# A nanobody against a Knr4/Smi1-like protein from Bacillales

The target was a Knr4/Smi1-like domain-containing protein from Bacillales, possibly just one domain of it: MDWYKRISKIVPPNEFVLSNPVIVGEQVDEDISSHWFIVGHDGNGDYISIDLHQERSGKCYDSFWDRHGVLGDCPVIAKSFTELLNQLVKNKGERWYWLKEDFESLGDAYDDIVENESLR

The starting binder was a 126-residue nanobody: QVQLQESGGGLVQAGGSLRLSCAASERDSDTYVRGWFRQGPGKEREFAAAINLIYGLGYYADSVKGRFTISRDNDKNTVYLQMNSLKPDDTAVYYCAAKVRGNYRGRLEPEYFAYWGQGTQVTVSS

Computed backbone of the complex, before any changes:
């Protein structure tokens, strides 16, 4: 089994599409992920998303099939699309850079939801 | 802590089907990924299938893709593995496992799964 695939494509901003119709196979309303858009993928079910919600705009997340929408397993991998591109270039496309042991955590996608809300 | 219990194993003829169940002791906010691993005679434990409980997103080892289907019923705290077109090579003890959230650097390696069931034997005769 080959879990450590490289990014096959980074999507330019004019081609961003909603994550959930692609990842989940249907629209998901009123969820933290409802405003996440696909910005990259490996062609095999692992995705990178960007949050275009007004209050979280620009953060990029690990939206792999086992991460997408999962509290505590959905890391923030960049604070902006530009930062994502810089990190990918810096790592020369080798492995997902945020999975490396020297990557300093940027937190989890759910850190911005405040603890007074139940998980969805 | 979640406790996992498998059921549904047994003896089946090649080409047949079985449905495995994995019941969790209770709803657990620390584990959102369930996996099925298997260990055949004289073989190392290997990944078979896994599911994201949030959206029901399944993932499969190449050796079972198209024949096995993983699903979940969150109201019953149970995941299922529907195994069709079974082959003698599918003979194994099948283990249900749960991955604790918060270690995103680990994916489907068995060492990242903290809770394991006792296993259920599946034997496929030719």

The site centered on the target loop from W65 to D73, flanked by helical V24 on one side and helical W98 and L99 on the other. The binder's CDR2 lay against target W65, H68 and V24, while CDR3 reached target D46, D66, D73 and L99. Numbering is sequential along each chain, with no antibody scheme applied.

All structures and binding effects here were computed, and none is an experimental finding. Each design was compared with its parent, the best design up to that point.

## CDR1 and CDR2 along the central loop

The first edit was V33→D, at a CDR1 valine that only grazed target W65 and D66. Its predicted effect was to weaken binding greatly. The complex could not be modelled with confidence, so there were no contacts to read. A carboxylate beside target D66 might have been repelled, or might have disturbed the binder's own packing.

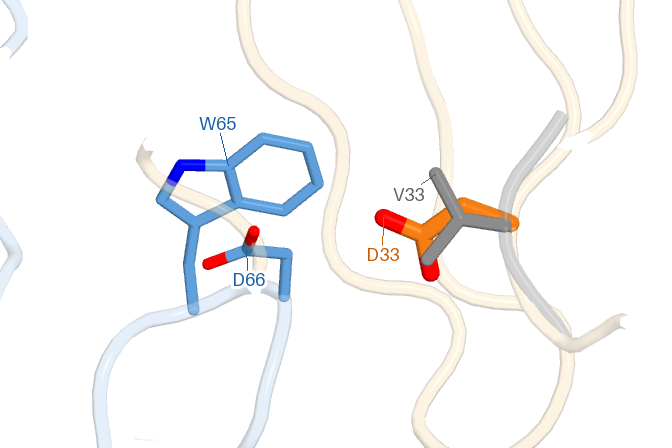
V33→D, laid onto the parent's pose near target W65 and D66, with the old side chain gray, the new one orange and target residues blue. In every panel, a dashed line is a polar contact in that particular model; a bond that most other predictions lack is treated as absent in the text.

A50→L enlarged a CDR2 alanine resting on target W65. In the model, this left the binder about as good as before. Leucine still met W65, but binder L108 lost its contacts with target W3 and W65, so the extra bulk may simply have traded one contact for another. The alanine stayed.

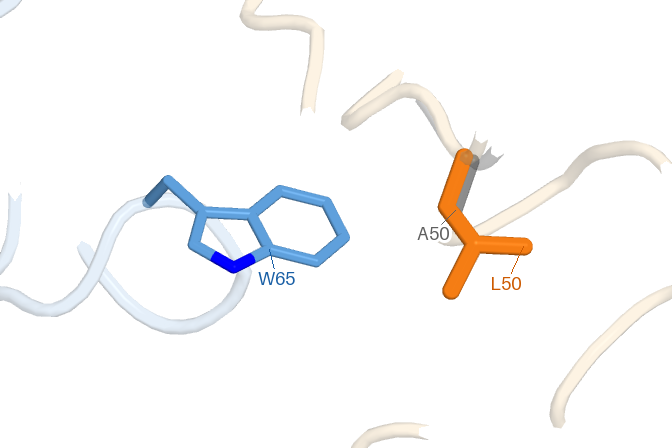
A50→L beside target W65.

Y55→D replaced a CDR2 tyrosine that lay against target V24 and H68 and hydrogen-bonded to target D31 and S33. The computed verdict was strongly unfavorable, and no reliable pose emerged. Aspartate probably failed to cover the nonpolar surface, while bringing a negative charge toward target D31.

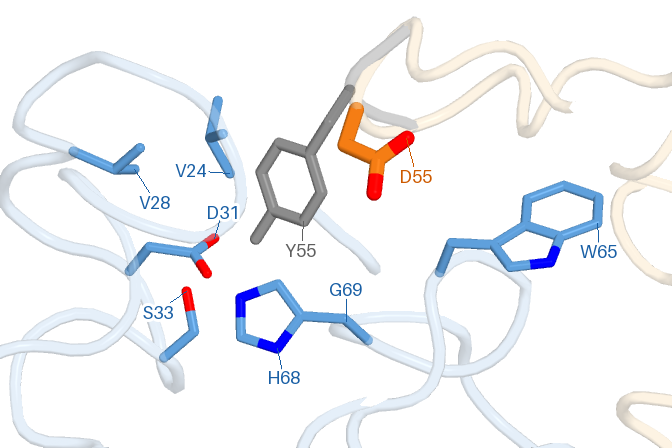
Y55→D, laid onto the parent's pose among target V24, V28, D31, S33 and H68.

## CDR3 and the surface from R67 to L99

G106→F added a ring where a CDR3 glycine had barely reached target R67. Against the parent, it gave better predicted binding, and it was carried forward. The contacts did not explain this: phenylalanine also only brushed R67, and binder E109 lost its hydrogen bond to target W3. Replacing a flexible glycine may have steadied the loop.

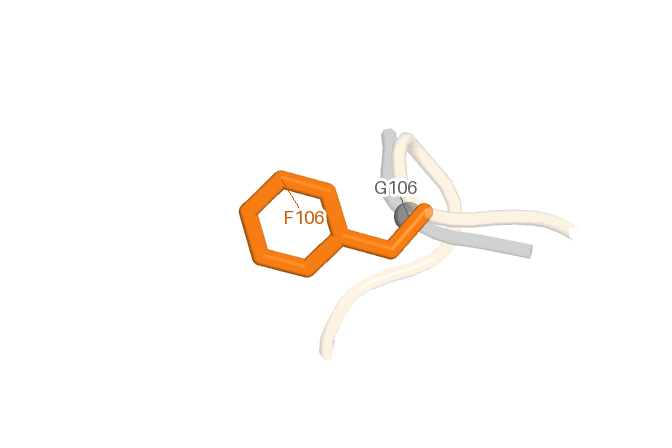
G106→F, with no target residue close enough to be drawn.

R101→Y removed a CDR3 arginine that hydrogen-bonded to the backbone of target L71. This variant's predicted binding was weaker than the parent's. Tyrosine settled against target G72 and D73, but the L71 bond was gone, as were binder Y32's bonds to target D66 and D73. A long, flexible, positive donor probably suited this acidic stretch better than a ring.

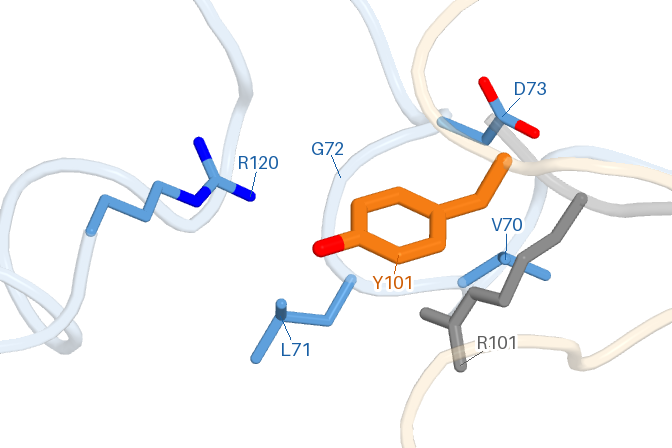
R101→Y near target L71, G72 and D73.

G102→Y/L108→M changed a glycine whose backbone hydrogen-bonded to target D73 and a leucine lying on target W65. Once both were introduced, the modelled interaction weakened sharply. Methionine kept the W65 contact, whereas tyrosine lost the backbone bond and scarcely met D73. That close approach may have required glycine, although neither edit was tested alone.

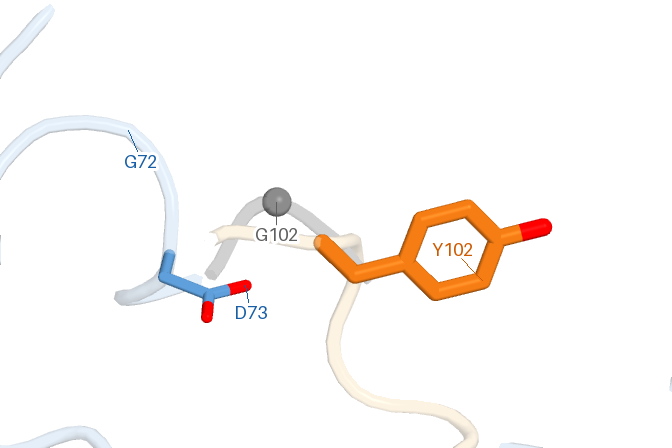
G102→Y beside target G72 and D73.

## The two flanks, at V24 and L99

Y55→R/R105→P altered both flanks. The tyrosine had rested on target V24 and H68, and the CDR3 arginine had leaned on target L99 and bonded to the backbone of target F103. The predicted effect was a large loss of binding, with no trustworthy pose. Charge on a nonpolar patch or proline's constraint on the loop could each have been responsible.

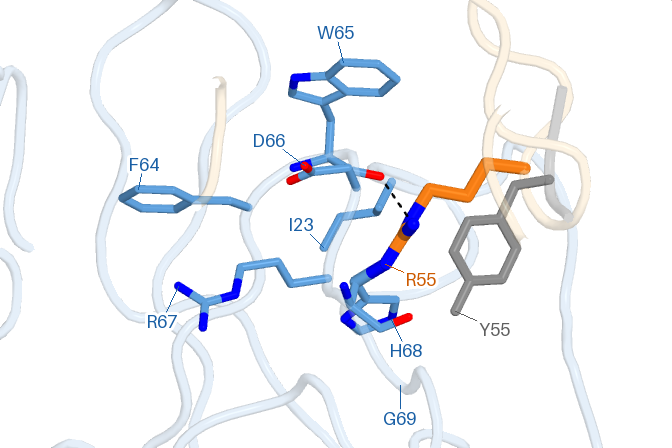
Y55→R, with target I23, W65, H68 and G69 among the residues drawn.

Y104→D/R105→V changed that same arginine and its neighbor, a tyrosine that lay against target P75, W98 and L99 and made a backbone hydrogen bond to target R67. In the model, the pair left the binder far worse at binding. Both new residues barely reached the target, and binder R107 lost its salt bridges to target D46 and D66. Shortening both side chains seemed to loosen that whole part of CDR3.

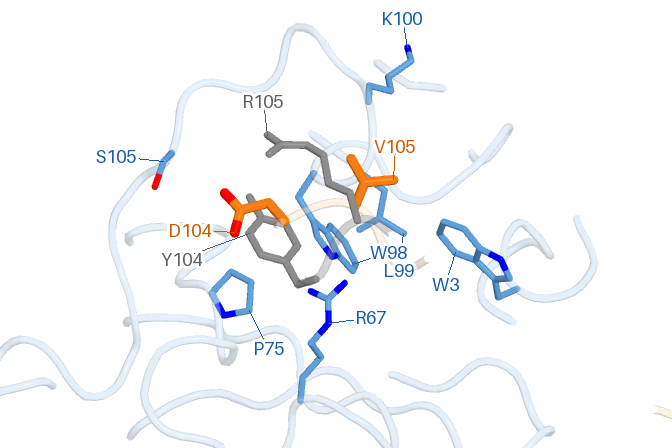
Y104→D/R105→V near target R67, P75, W98 and L99.

## The patch formed by V24, V28, H68 and G69

Y55→F removed only the hydroxyl from the tyrosine, which in this parent touched target V24 and H68 without its original hydrogen bonds. The computed verdict was favorable, and this design became the parent. Phenylalanine extended the contact to target V28 and G69, while binder I54 reached G69 and binder N52 bonded to the H68 backbone. Without a hydroxyl to satisfy, the ring probably seated more snugly.

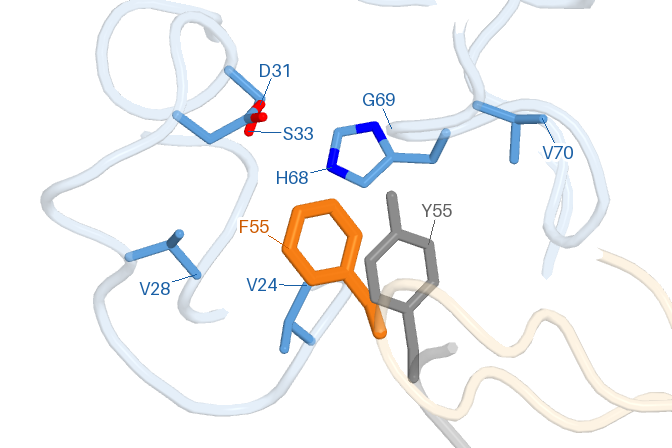
Y55→F among target V24, V28, H68 and G69.

F55→L/K99→R replaced that ring, along with a CDR3 lysine that now only skimmed target D66. Compared with the parent, the pair gave diminished predicted binding. Leucine kept target V28 and H68 but lost V24 and G69. Arginine formed a salt bridge with D66, though close to the positive target R67, which may have offset the benefit.

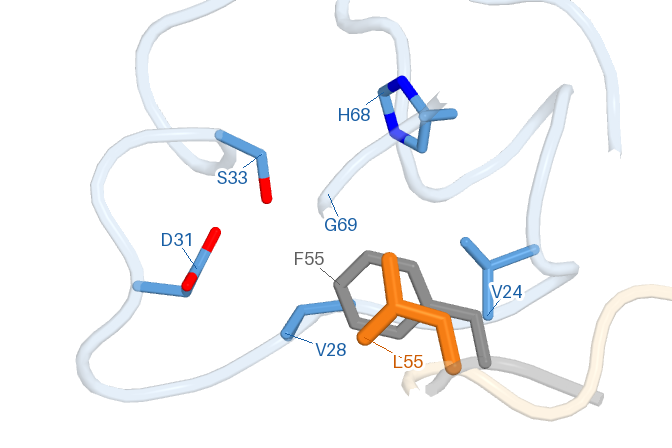
F55→L, made together with K99→R, near target V24, V28, H68 and G69.

F55→L was then made alone, again removing the ring from target V24, V28, H68 and G69. This variant's modelled binding was weaker than the parent's. Leucine retained only H68, so this edit could have accounted for the previous loss without K99→R. Nonpolar character alone was apparently insufficient, and a broad, flat face seemed to matter.

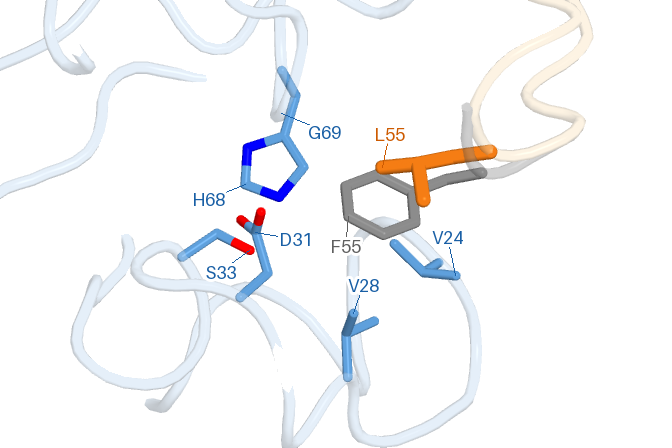
F55→L alone, near target V24, V28, H68 and G69.

## Across the three binding loops

Y32→D/Y59→H replaced a CDR1 tyrosine on target V70 and a CDR2 tyrosine on target W65. With both introduced, the predicted interaction strengthened, and the pair was kept. Aspartate still touched V70, and histidine added a hydrogen bond to W65 while remaining against it. Binder Y104 also gained a bond to the backbone of target W98. These bonds may have helped, but neither edit could be credited separately.

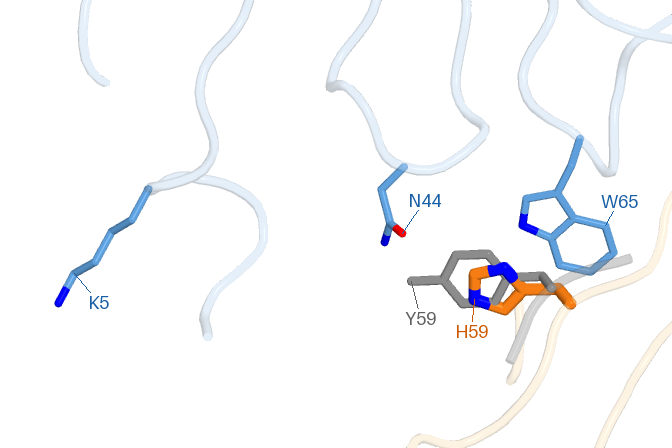
Y59→H, made together with Y32→D, near target K5, N44 and W65.

F55→L/Y104→I exchanged two rings for aliphatic side chains, one on the target's V24 patch and the other against target R67, P75 and L99. The predicted effect was to weaken binding greatly. The pose shifted, and leucine this time kept the ring's partners, so its cost may lie in fit more than reach. Isoleucine touched target F64, R67 and L99 but lost P75 and the hydrogen bonds to R67 and W98, which plausibly deepened the loss.

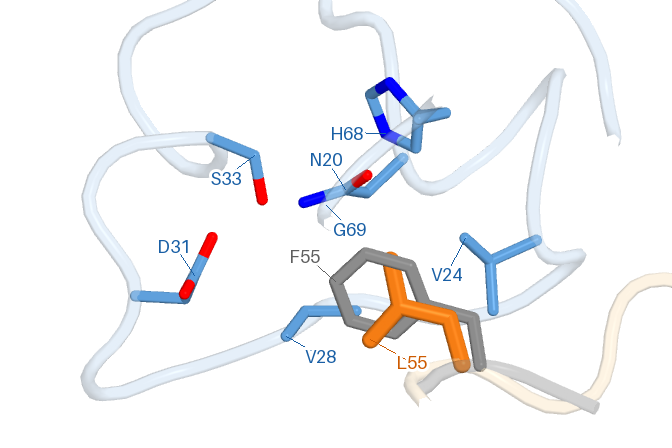
F55→L, made together with Y104→I, near target V24, V28, H68 and G69.

R101→Y was tried on the new parent, where the arginine bonded to the target L71 backbone and lay against target G72. In the model, it left the binder worse at binding. This time tyrosine made no lasting contact with the target. Both tyrosine variants had lost the L71 bond, which supported the idea that it mattered.

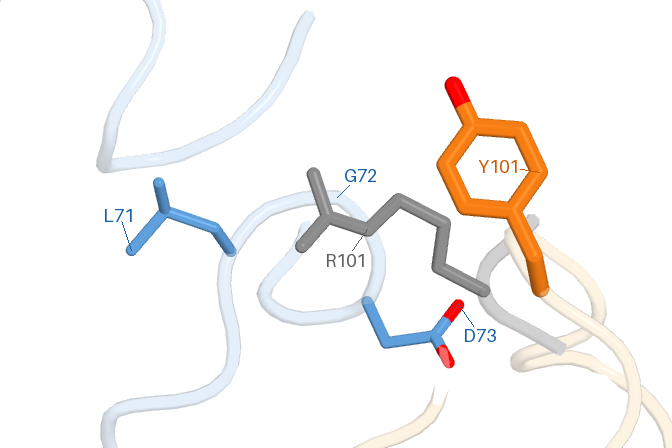
R101→Y near target L71, G72 and D73.

D32→T/F55→Y changed the aspartate on target V70 and restored the hydroxyl to the ring on the target's V24 patch. The computed verdict was unfavorable. Both residues kept their partners, but binder I54 left target G69, binder L57 left target V24, and binder Y104 lost its bond to target W98. This agreed with the earlier preference for phenylalanine, though threonine may have contributed.

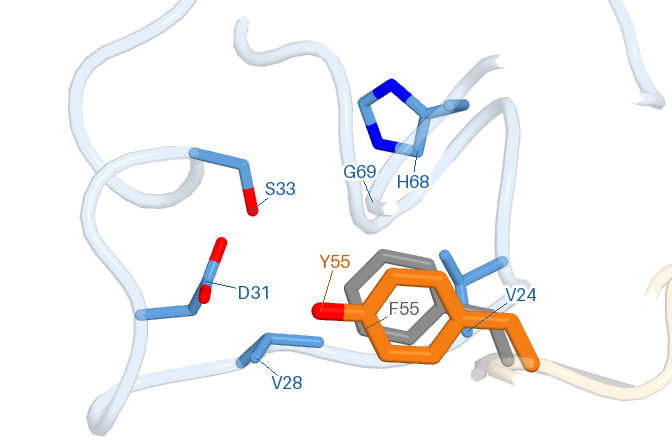
F55→Y, made together with D32→T, near target V24, V28, H68 and G69.

Y104→D by itself removed the tyrosine that contacted target R67, P75 and L99 and hydrogen-bonded to R67 and W98. Against the parent, it gave weaker predicted binding. Aspartate held no stable contact, even with the positive R67 available. The loss was smaller than with Y104→D/R105→V, albeit on a different parent, and suggested that this surface needed a large ring more than a complementary charge.

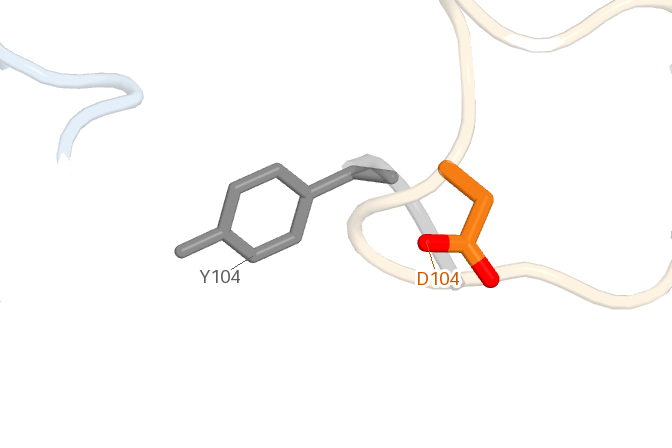
Y104→D, with the parent laid onto the new pose and no target residue close enough to be drawn.

## What the target wants from a binder

The best design carried Y32→D/Y55→F/Y59→H/G106→F. It had a confidently modelled interface and was predicted to bind far better than the start.

Its sequence was: QVQLQESGGGLVQAGGSLRLSCAASERDSDTDVRGWFRQGPGKEREFAAAINLIFGLGHYADSVKGRFTISRDNDKNTVYLQMNSLKPDDTAVYYCAAKVRGNYRFRLEPEYFAYWGQGTQVTVSS

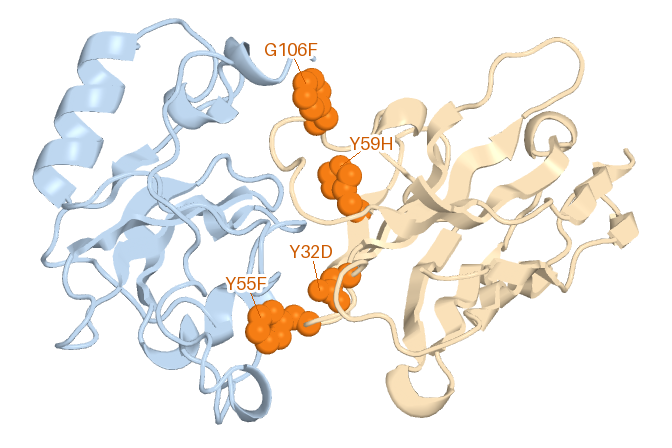
The final complex, with the target pale blue, the binder pale orange and the side chains that differ from the start as orange spheres.

The predictions favored an aromatic anchor on each flank: binder F55 on target V24, V28, H68 and G69, and binder Y104 against target R67, P75 and L99. Between them, they favored binder R101 bonding to the target L71 backbone and, less certainly, binder G102 approaching target D73. Binder R107 paired with target D46 and D66 but was never edited.

Target W65 was covered by binder A50, L57, H59 and L108, and extra bulk at binder position 50 brought no predicted gain. Binder D32 and H59 were favored as a pair, and binder F106 helped without an evident contact.

The predictions argued against aspartate at binder position 33, tyrosine at 101, and charged or aliphatic replacements for either aromatic anchor.